# Minibinder interface with a DUF4174 domain-containing protein

The target is a DUF4174 domain-containing protein from Cyclobacteriaceae.

Target sequence: MSFILGEKENLTLEDLRWKNRIVIYFPAKHHYPQFDLKSLEDELSERKIIFLSIPEHIQSNTAVSFDKNYLNALRENLSSSIAEGNWILIGLDGGIKLNKKGEPDWDYIFRTIDSMPMRQLEIKRIK

Starting binder: SEVSPLELAKRLMFGDRIADVEFTEKEKKKRSKKIKKALKKEYGFSKKITDMYAELMVLLNEGKSKKIKKIVKKNLGKLSKKHQEELKEFFDV

In silico complex, binder last:
Amino acid sequence: MSFILGEKENLTLEDLRWKNRIVIYFPAKHHYPQFDLKSLEDELSERKIIFLSIPEHIQSNTAVSFDKNYLNALRENLSSSIAEGNWILIGLDGGIKLNKKGEPDWDYIFRTIDSMPMRQLEIKRIK
Amino acid sequence: SEVSPLELAKRLMFGDRIADVEFTEKEKKKRSKKIKKALKKEYGFSKKITDMYAELMVLLNEGKSKKIKKIVKKNLGKLSKKHQEELKEFFDV
């Protein structure tokens, strides 16, 4: 990550606005994740995605630090399915774009991001 | 850490929206006004320059690359070298 905020403690989602897209995963109780972030590293990096698990049982793809109380507040506000879990996609503008039950559907996430005009501008020059 | 005029204009026109954003004429006018106001406030740009950036974003939304390049070429001399180079690189001028 070429993020300059690495020295700042108690980061918030607002600190990432216009720098990263964010996928936050709230795992279901007793669920073993069926995905491997290591195998997705290039796809995540290309799209500026930071992945967070709350609770932090799955290691993030970045060393960006968040305050524990802040993470707990995120869980209280955004976790919507204890039985199945849920995940949220937050765009560069800080808006929630997707909120779905279960574990992250990475193909769907990438396809959704790639349809965004800002993403298309990131990967294309104007002819 | 400051956002360039082009980057600010792109953010105000497009955000990070899912593709089904409908750009009616009303919506384009609304976003154009927002761009002009922000660029004047943040960079002290003249009306002619703010109008140009807003028009470029509308044309970018419409995919009219030939008209974009013509407008950029016509107005490069009205910009600082930094802003000239940004527009030339992004729009392939």

All structures and shifts in binding described here are computed predictions, not measurements.

## Helix 1 and its surroundings

The first design makes G15A in a binder loop, where the glycine only grazes target W18, D93 and M118. It is predicted to bind worse than the starting binder, which remains the current lead. The variant cannot be placed reliably on the target; the loop may need a backbone shape that suits glycine.

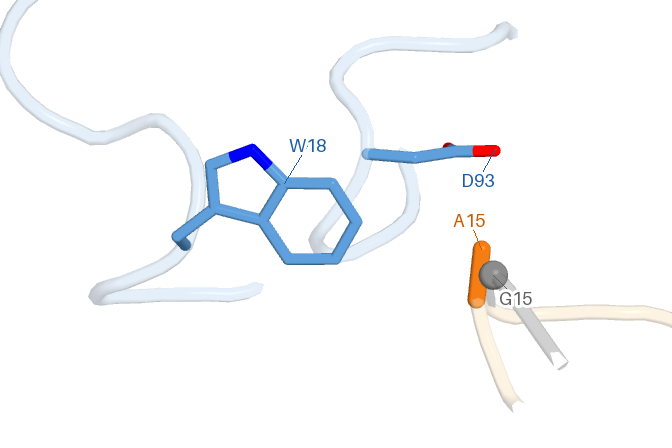
G15A near target W18 and D93, with the old side chain in gray, the new one in orange and target residues in blue. Throughout, dashed lines are the polar contacts of just the one model drawn; only those that persist from model to model count as bonds in the text.

R11M/L60M replaces a helix 1 arginine that rests on target W18 and a helix 3 leucine that meets target L121 and I126. The predicted effect is negative. No dependable pose emerges, and the two changes cannot be judged separately.

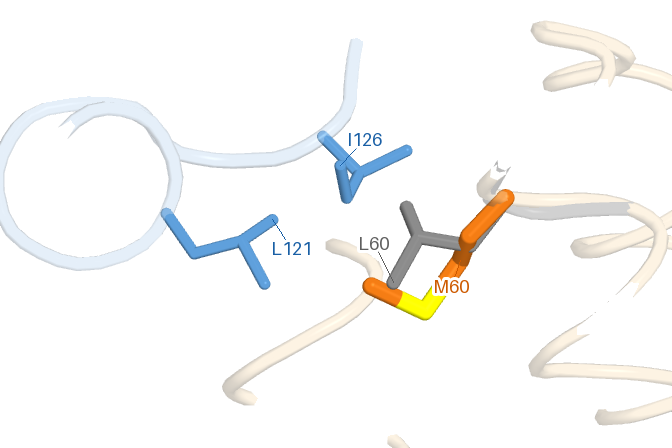
L60M laid onto the earlier pose, beside target L121 and I126.

R11W puts a large aromatic ring in place of the arginine lying against target W18. This is expected to hurt. Its contacts are uncertain, but a rigid ring may be a poor substitute for a flexible, positively charged side chain next to tryptophan.

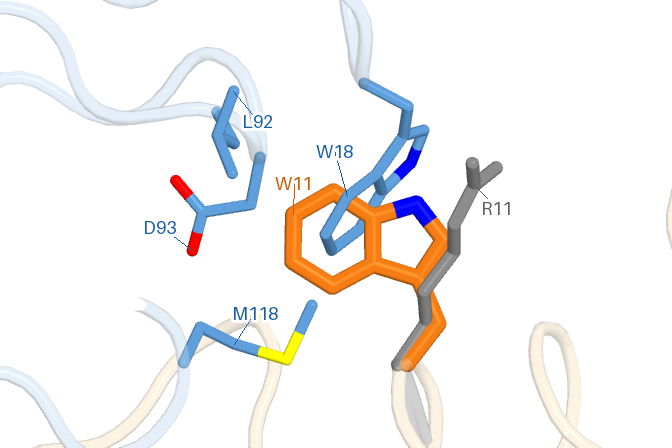
R11W laid onto the earlier pose, with target W18, L92, D93 and M118.

## Helices 1 and 5

K10L/E89K changes a helix 1 lysine that touches target L121 and a helix 5 glutamate whose backbone hydrogen-bonds to target R125. The design is predicted to bind much better and becomes the current lead. Binder L10 still meets L121, while K89 lies against target K124 and K127 and hydrogen-bonds to their backbones. Elsewhere, binder S4 gains a hydrogen bond to target R125, and E7 settles against target M118 and L121. Binder F14 loses those two residues, and A19 loses target S115. Leucine plausibly suits its nonpolar neighbor, and lysine can donate hydrogen bonds to backbone carbonyls, but neither change can take the credit alone.

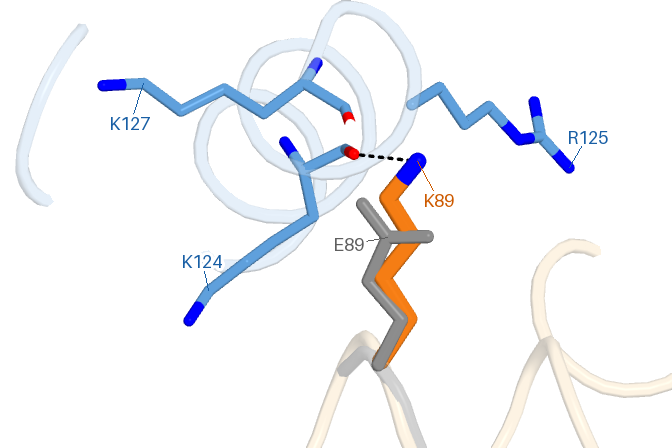
E89K with target K124, R125 and K127, the old binder laid onto the new pose.

R11T shortens the binder arginine, which now touches both W18 and M118 on the target. The predicted effect is strongly negative. The pose is unresolved, though threonine probably lacks the reach, and its branched side chain is less suited to a helix.

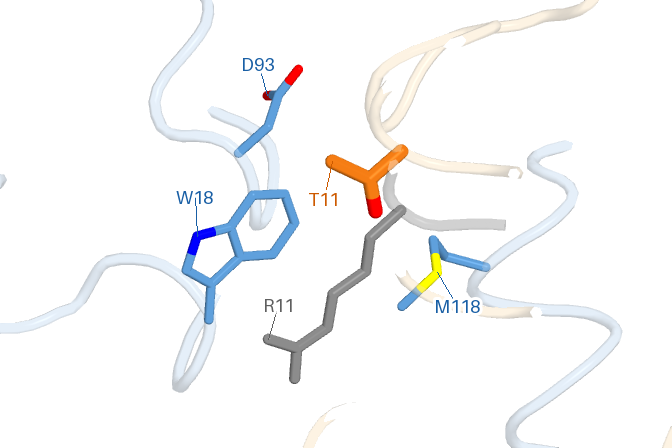
R11T near target W18, D93 and M118.

## Around the loop after helix 1

F14K/D16Y alters binder F14, which sits against target P117, and the loop residue D16. That aspartate forms a salt bridge with target R21, nestles against target G91, L92 and D93, and hydrogen-bonds to the L92 backbone. Its own backbone bonds to target D93 and K97. The pair is expected to hurt badly. With no reliable pose, the cause could be the lost nonpolar contact, the disrupted polar network or both.

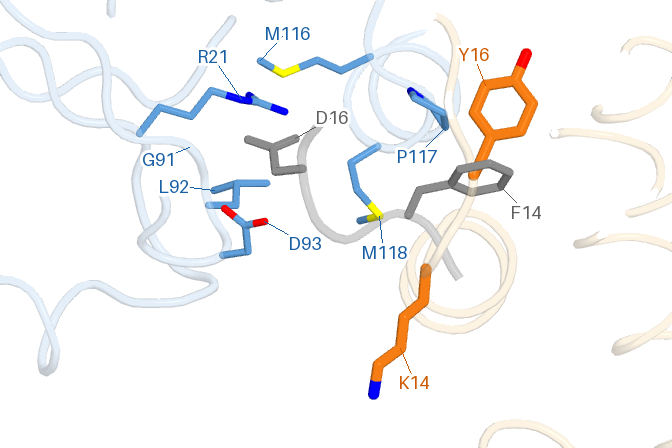
F14K and D16Y laid onto the earlier pose, with target residues including R21, L92, D93 and P117.

D16V/I18F replaces the same aspartate together with binder I18, a loop residue touching target T112. This design is predicted to bind much worse, and its placement is uncertain. Valine can form neither the salt bridge nor the side-chain hydrogen bond, a possible cause that this pair alone cannot establish.

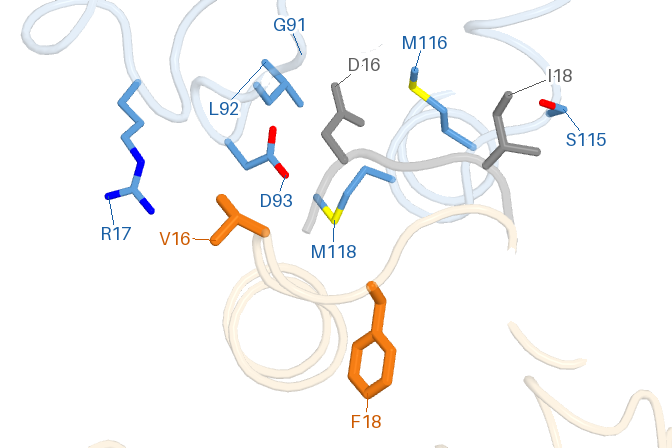
D16V and I18F laid onto the earlier pose, with target residues including G91, L92, D93, S115 and M116.

G15D/F90D puts aspartates at the loop glycine, close to target W18, D93 and M118, and at a helix 5 phenylalanine resting on target Q120 and L121. A large negative effect is predicted, with no trustworthy pose. Restricting the loop or placing a charge against leucine could each contribute.

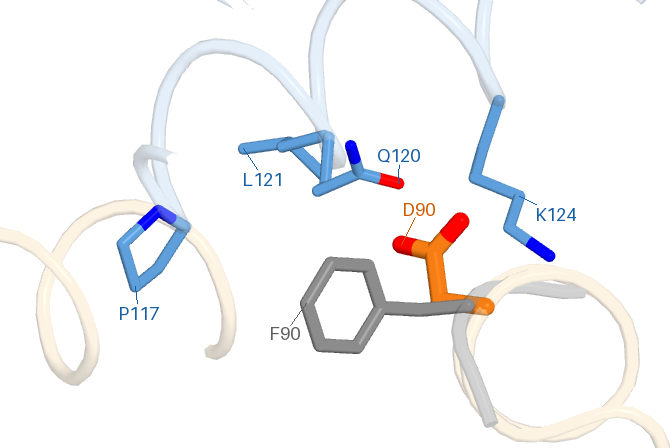
F90D laid onto the earlier pose, among target P117, Q120, L121 and K124.

I18F alone enlarges the loop residue that touches target T112. It is expected to help and is carried into the current lead. Binder F18 keeps T112 and also reaches target S115, so the ring probably covers more of that helix. The result points to D16V as the damaging part of D16V/I18F.

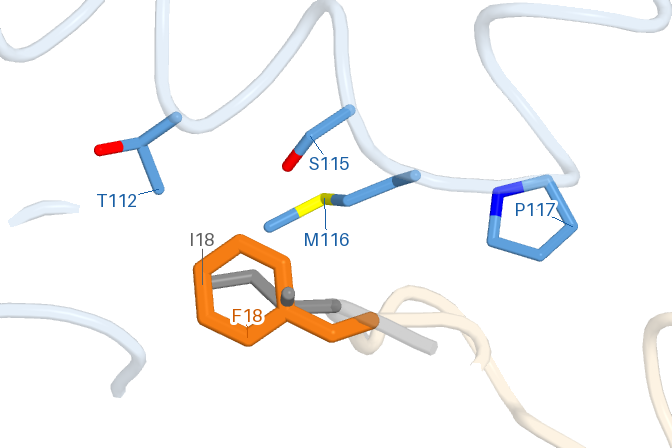
I18F beside target T112, S115, M116 and P117.

## Charged side chains facing target K124 and W18

G63N/D92N changes two binder loop residues: G63 has no consistent target contact, while D92 forms a salt bridge with target K124. Predicted binding is much worse. N63 still makes no lasting contact, N92 hydrogen-bonds to K124, and binder D16 picks up target M116. The lost charge pair is a likely cause, although the glycine change could also matter.

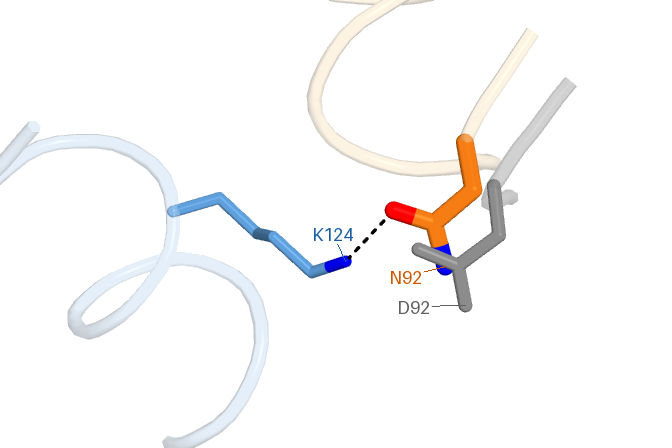
D92N, from the G63N/D92N design, with target K124.

D92N by itself neutralizes the partner of target K124 and leaves binder G63 in place. The predicted effect is again strongly negative. Here N92 only brushes the lysine. This change is enough to cause a large loss, suggesting that the charge matters more than the side chain's shape.

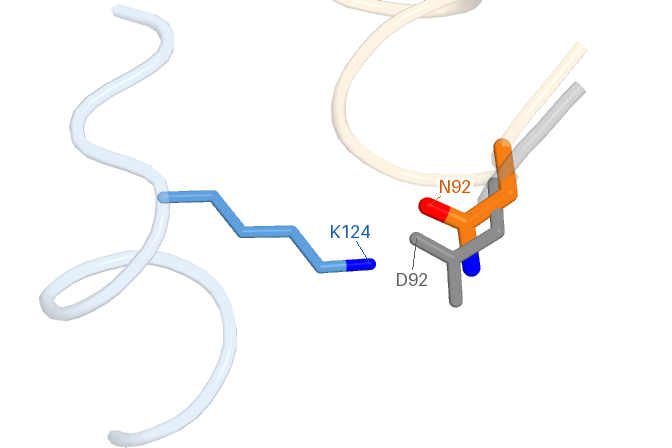
D92N as a single change, with target K124.

R11D reverses the charge of the helix 1 residue lying on target W18 and M118. It is expected to hurt greatly, and no clear pose results. Every replacement tried here, including methionine in a pair, gives up a long, positively charged side chain, which may be what the target tryptophan favors.

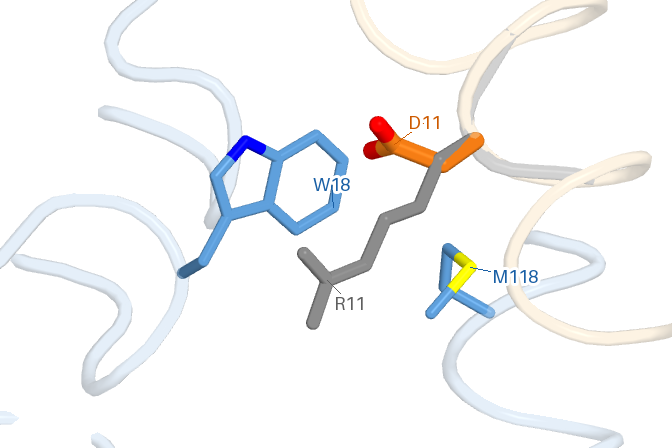
R11D laid onto the earlier pose, with target W18 and M118.

K89Y replaces the helix 5 lysine that leans on target K124 and hydrogen-bonds to the backbones of target K124 and K127. The design is predicted to bind far worse. Y89 retains only the hydrogen bond from its own backbone to K124, so the ring apparently cannot reproduce the bonds made by lysine's flexible tip.

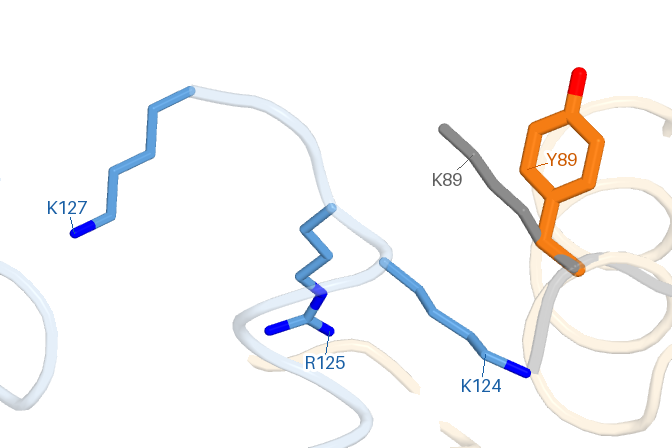
K89Y near target K124, R125 and K127.

## The loop facing target R21 and K97

D16N/L60M neutralizes the aspartate paired with target R21 and changes binder L60, which has no stable target contact in the current lead. The predicted effect is large and negative. Of the aspartate's network, N16 keeps only the backbone bond to target D93. M60 skims target P117, and binder F18 trades target S115 for K97. The collapse of the network is the likelier cause, though L60M is never tested alone.

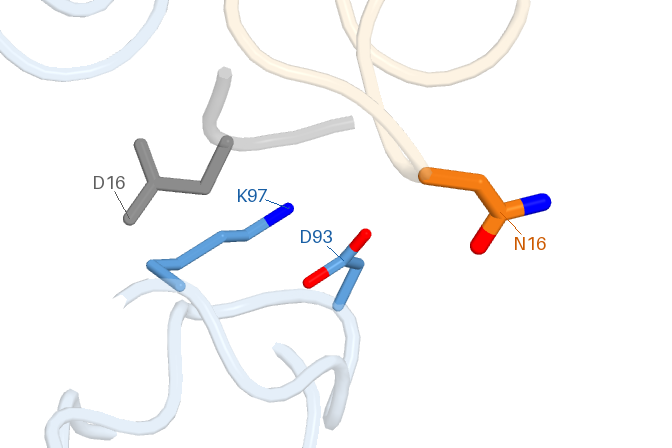
D16N with target D93 and K97, the old binder laid onto the new pose.

R17G removes a binder loop side chain at a position in slight contact with target D93, K97, M116 and P117. This design is predicted to bind better and becomes the current lead. G17 has the same faint contacts, while binder F18 leaves target S115 and K89 stops leaning on target K124. The contacts do not explain the gain; glycine may let the loop bend more easily.

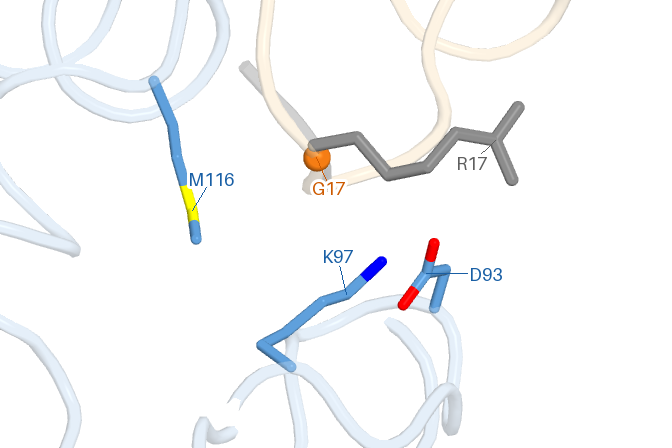
R17G near target D93, K97 and M116.

D16E/G17W lengthens the acid paired with target R21 and replaces the glycine that lightly meets target D93, K97, M116 and P117. The predicted effect is about neutral, and the current lead stays. E16 preserves the salt bridge and hydrogen bonds, W17 rests on target K97 and M116, and binder F18 regains target S115. Keeping the negative charge probably sustains the network, although the two changes could offset each other.

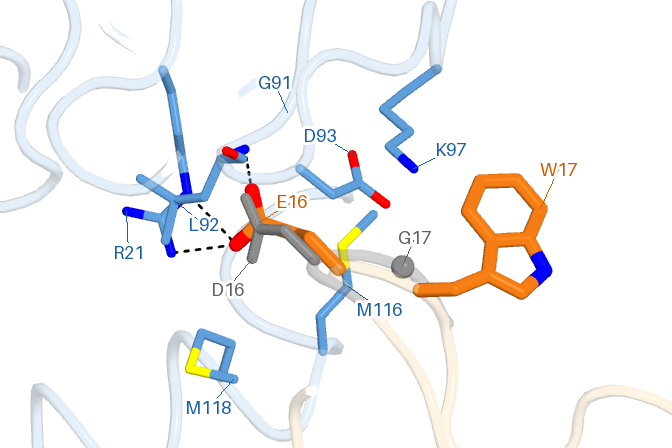
D16E and G17W with target residues including R21, L92, D93, K97 and M116.

## The whole interface

The best design carries K10L/R17G/I18F/E89K. It is predicted to bind much better than the starting binder, and its interface is modelled with confidence.

Final binder: SEVSPLELALRLMFGDGFADVEFTEKEKKKRSKKIKKALKKEYGFSKKITDMYAELMVLLNEGKSKKIKKIVKKNLGKLSKKHQEELKKFFDV

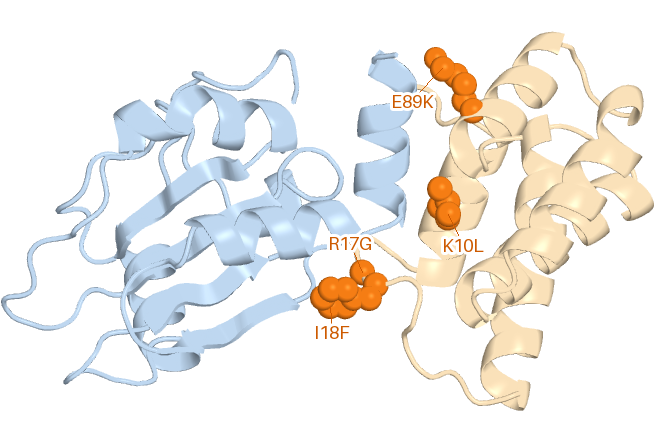
The final complex, with the target in pale blue, the binder in pale orange and side chains that differ from the start as orange spheres.

The predictions favor an acid at binder position 16 to pair with target R21 and bond to the target loop around L92. Aspartate serves, and glutamate is tolerated alongside W17. They also favor aspartate at binder position 92 for target K124, and arginine at position 11 against target W18 and M118.

Nonpolar binder residues cover the target's helical surface: L10 on L121, F14 on P117, F90 across P117, Q120 and L121, and F18 on T112 and M116. Phenylalanine is preferred to isoleucine at position 18. Binder K89, which bonds to the backbone at the target's end, is favored as a pair with L10. Binder S4, E7 and E86 add polar contacts to target R125. In the binder loop, glycine is preferred to alanine at 15 and to arginine at 17.

The predictions argue against removing the charge at binder positions 16 or 92, replacing R11, enlarging G15 or putting tyrosine at 89. Charged residues at 14 and 90 also look unfavorable, though each appears only alongside another change.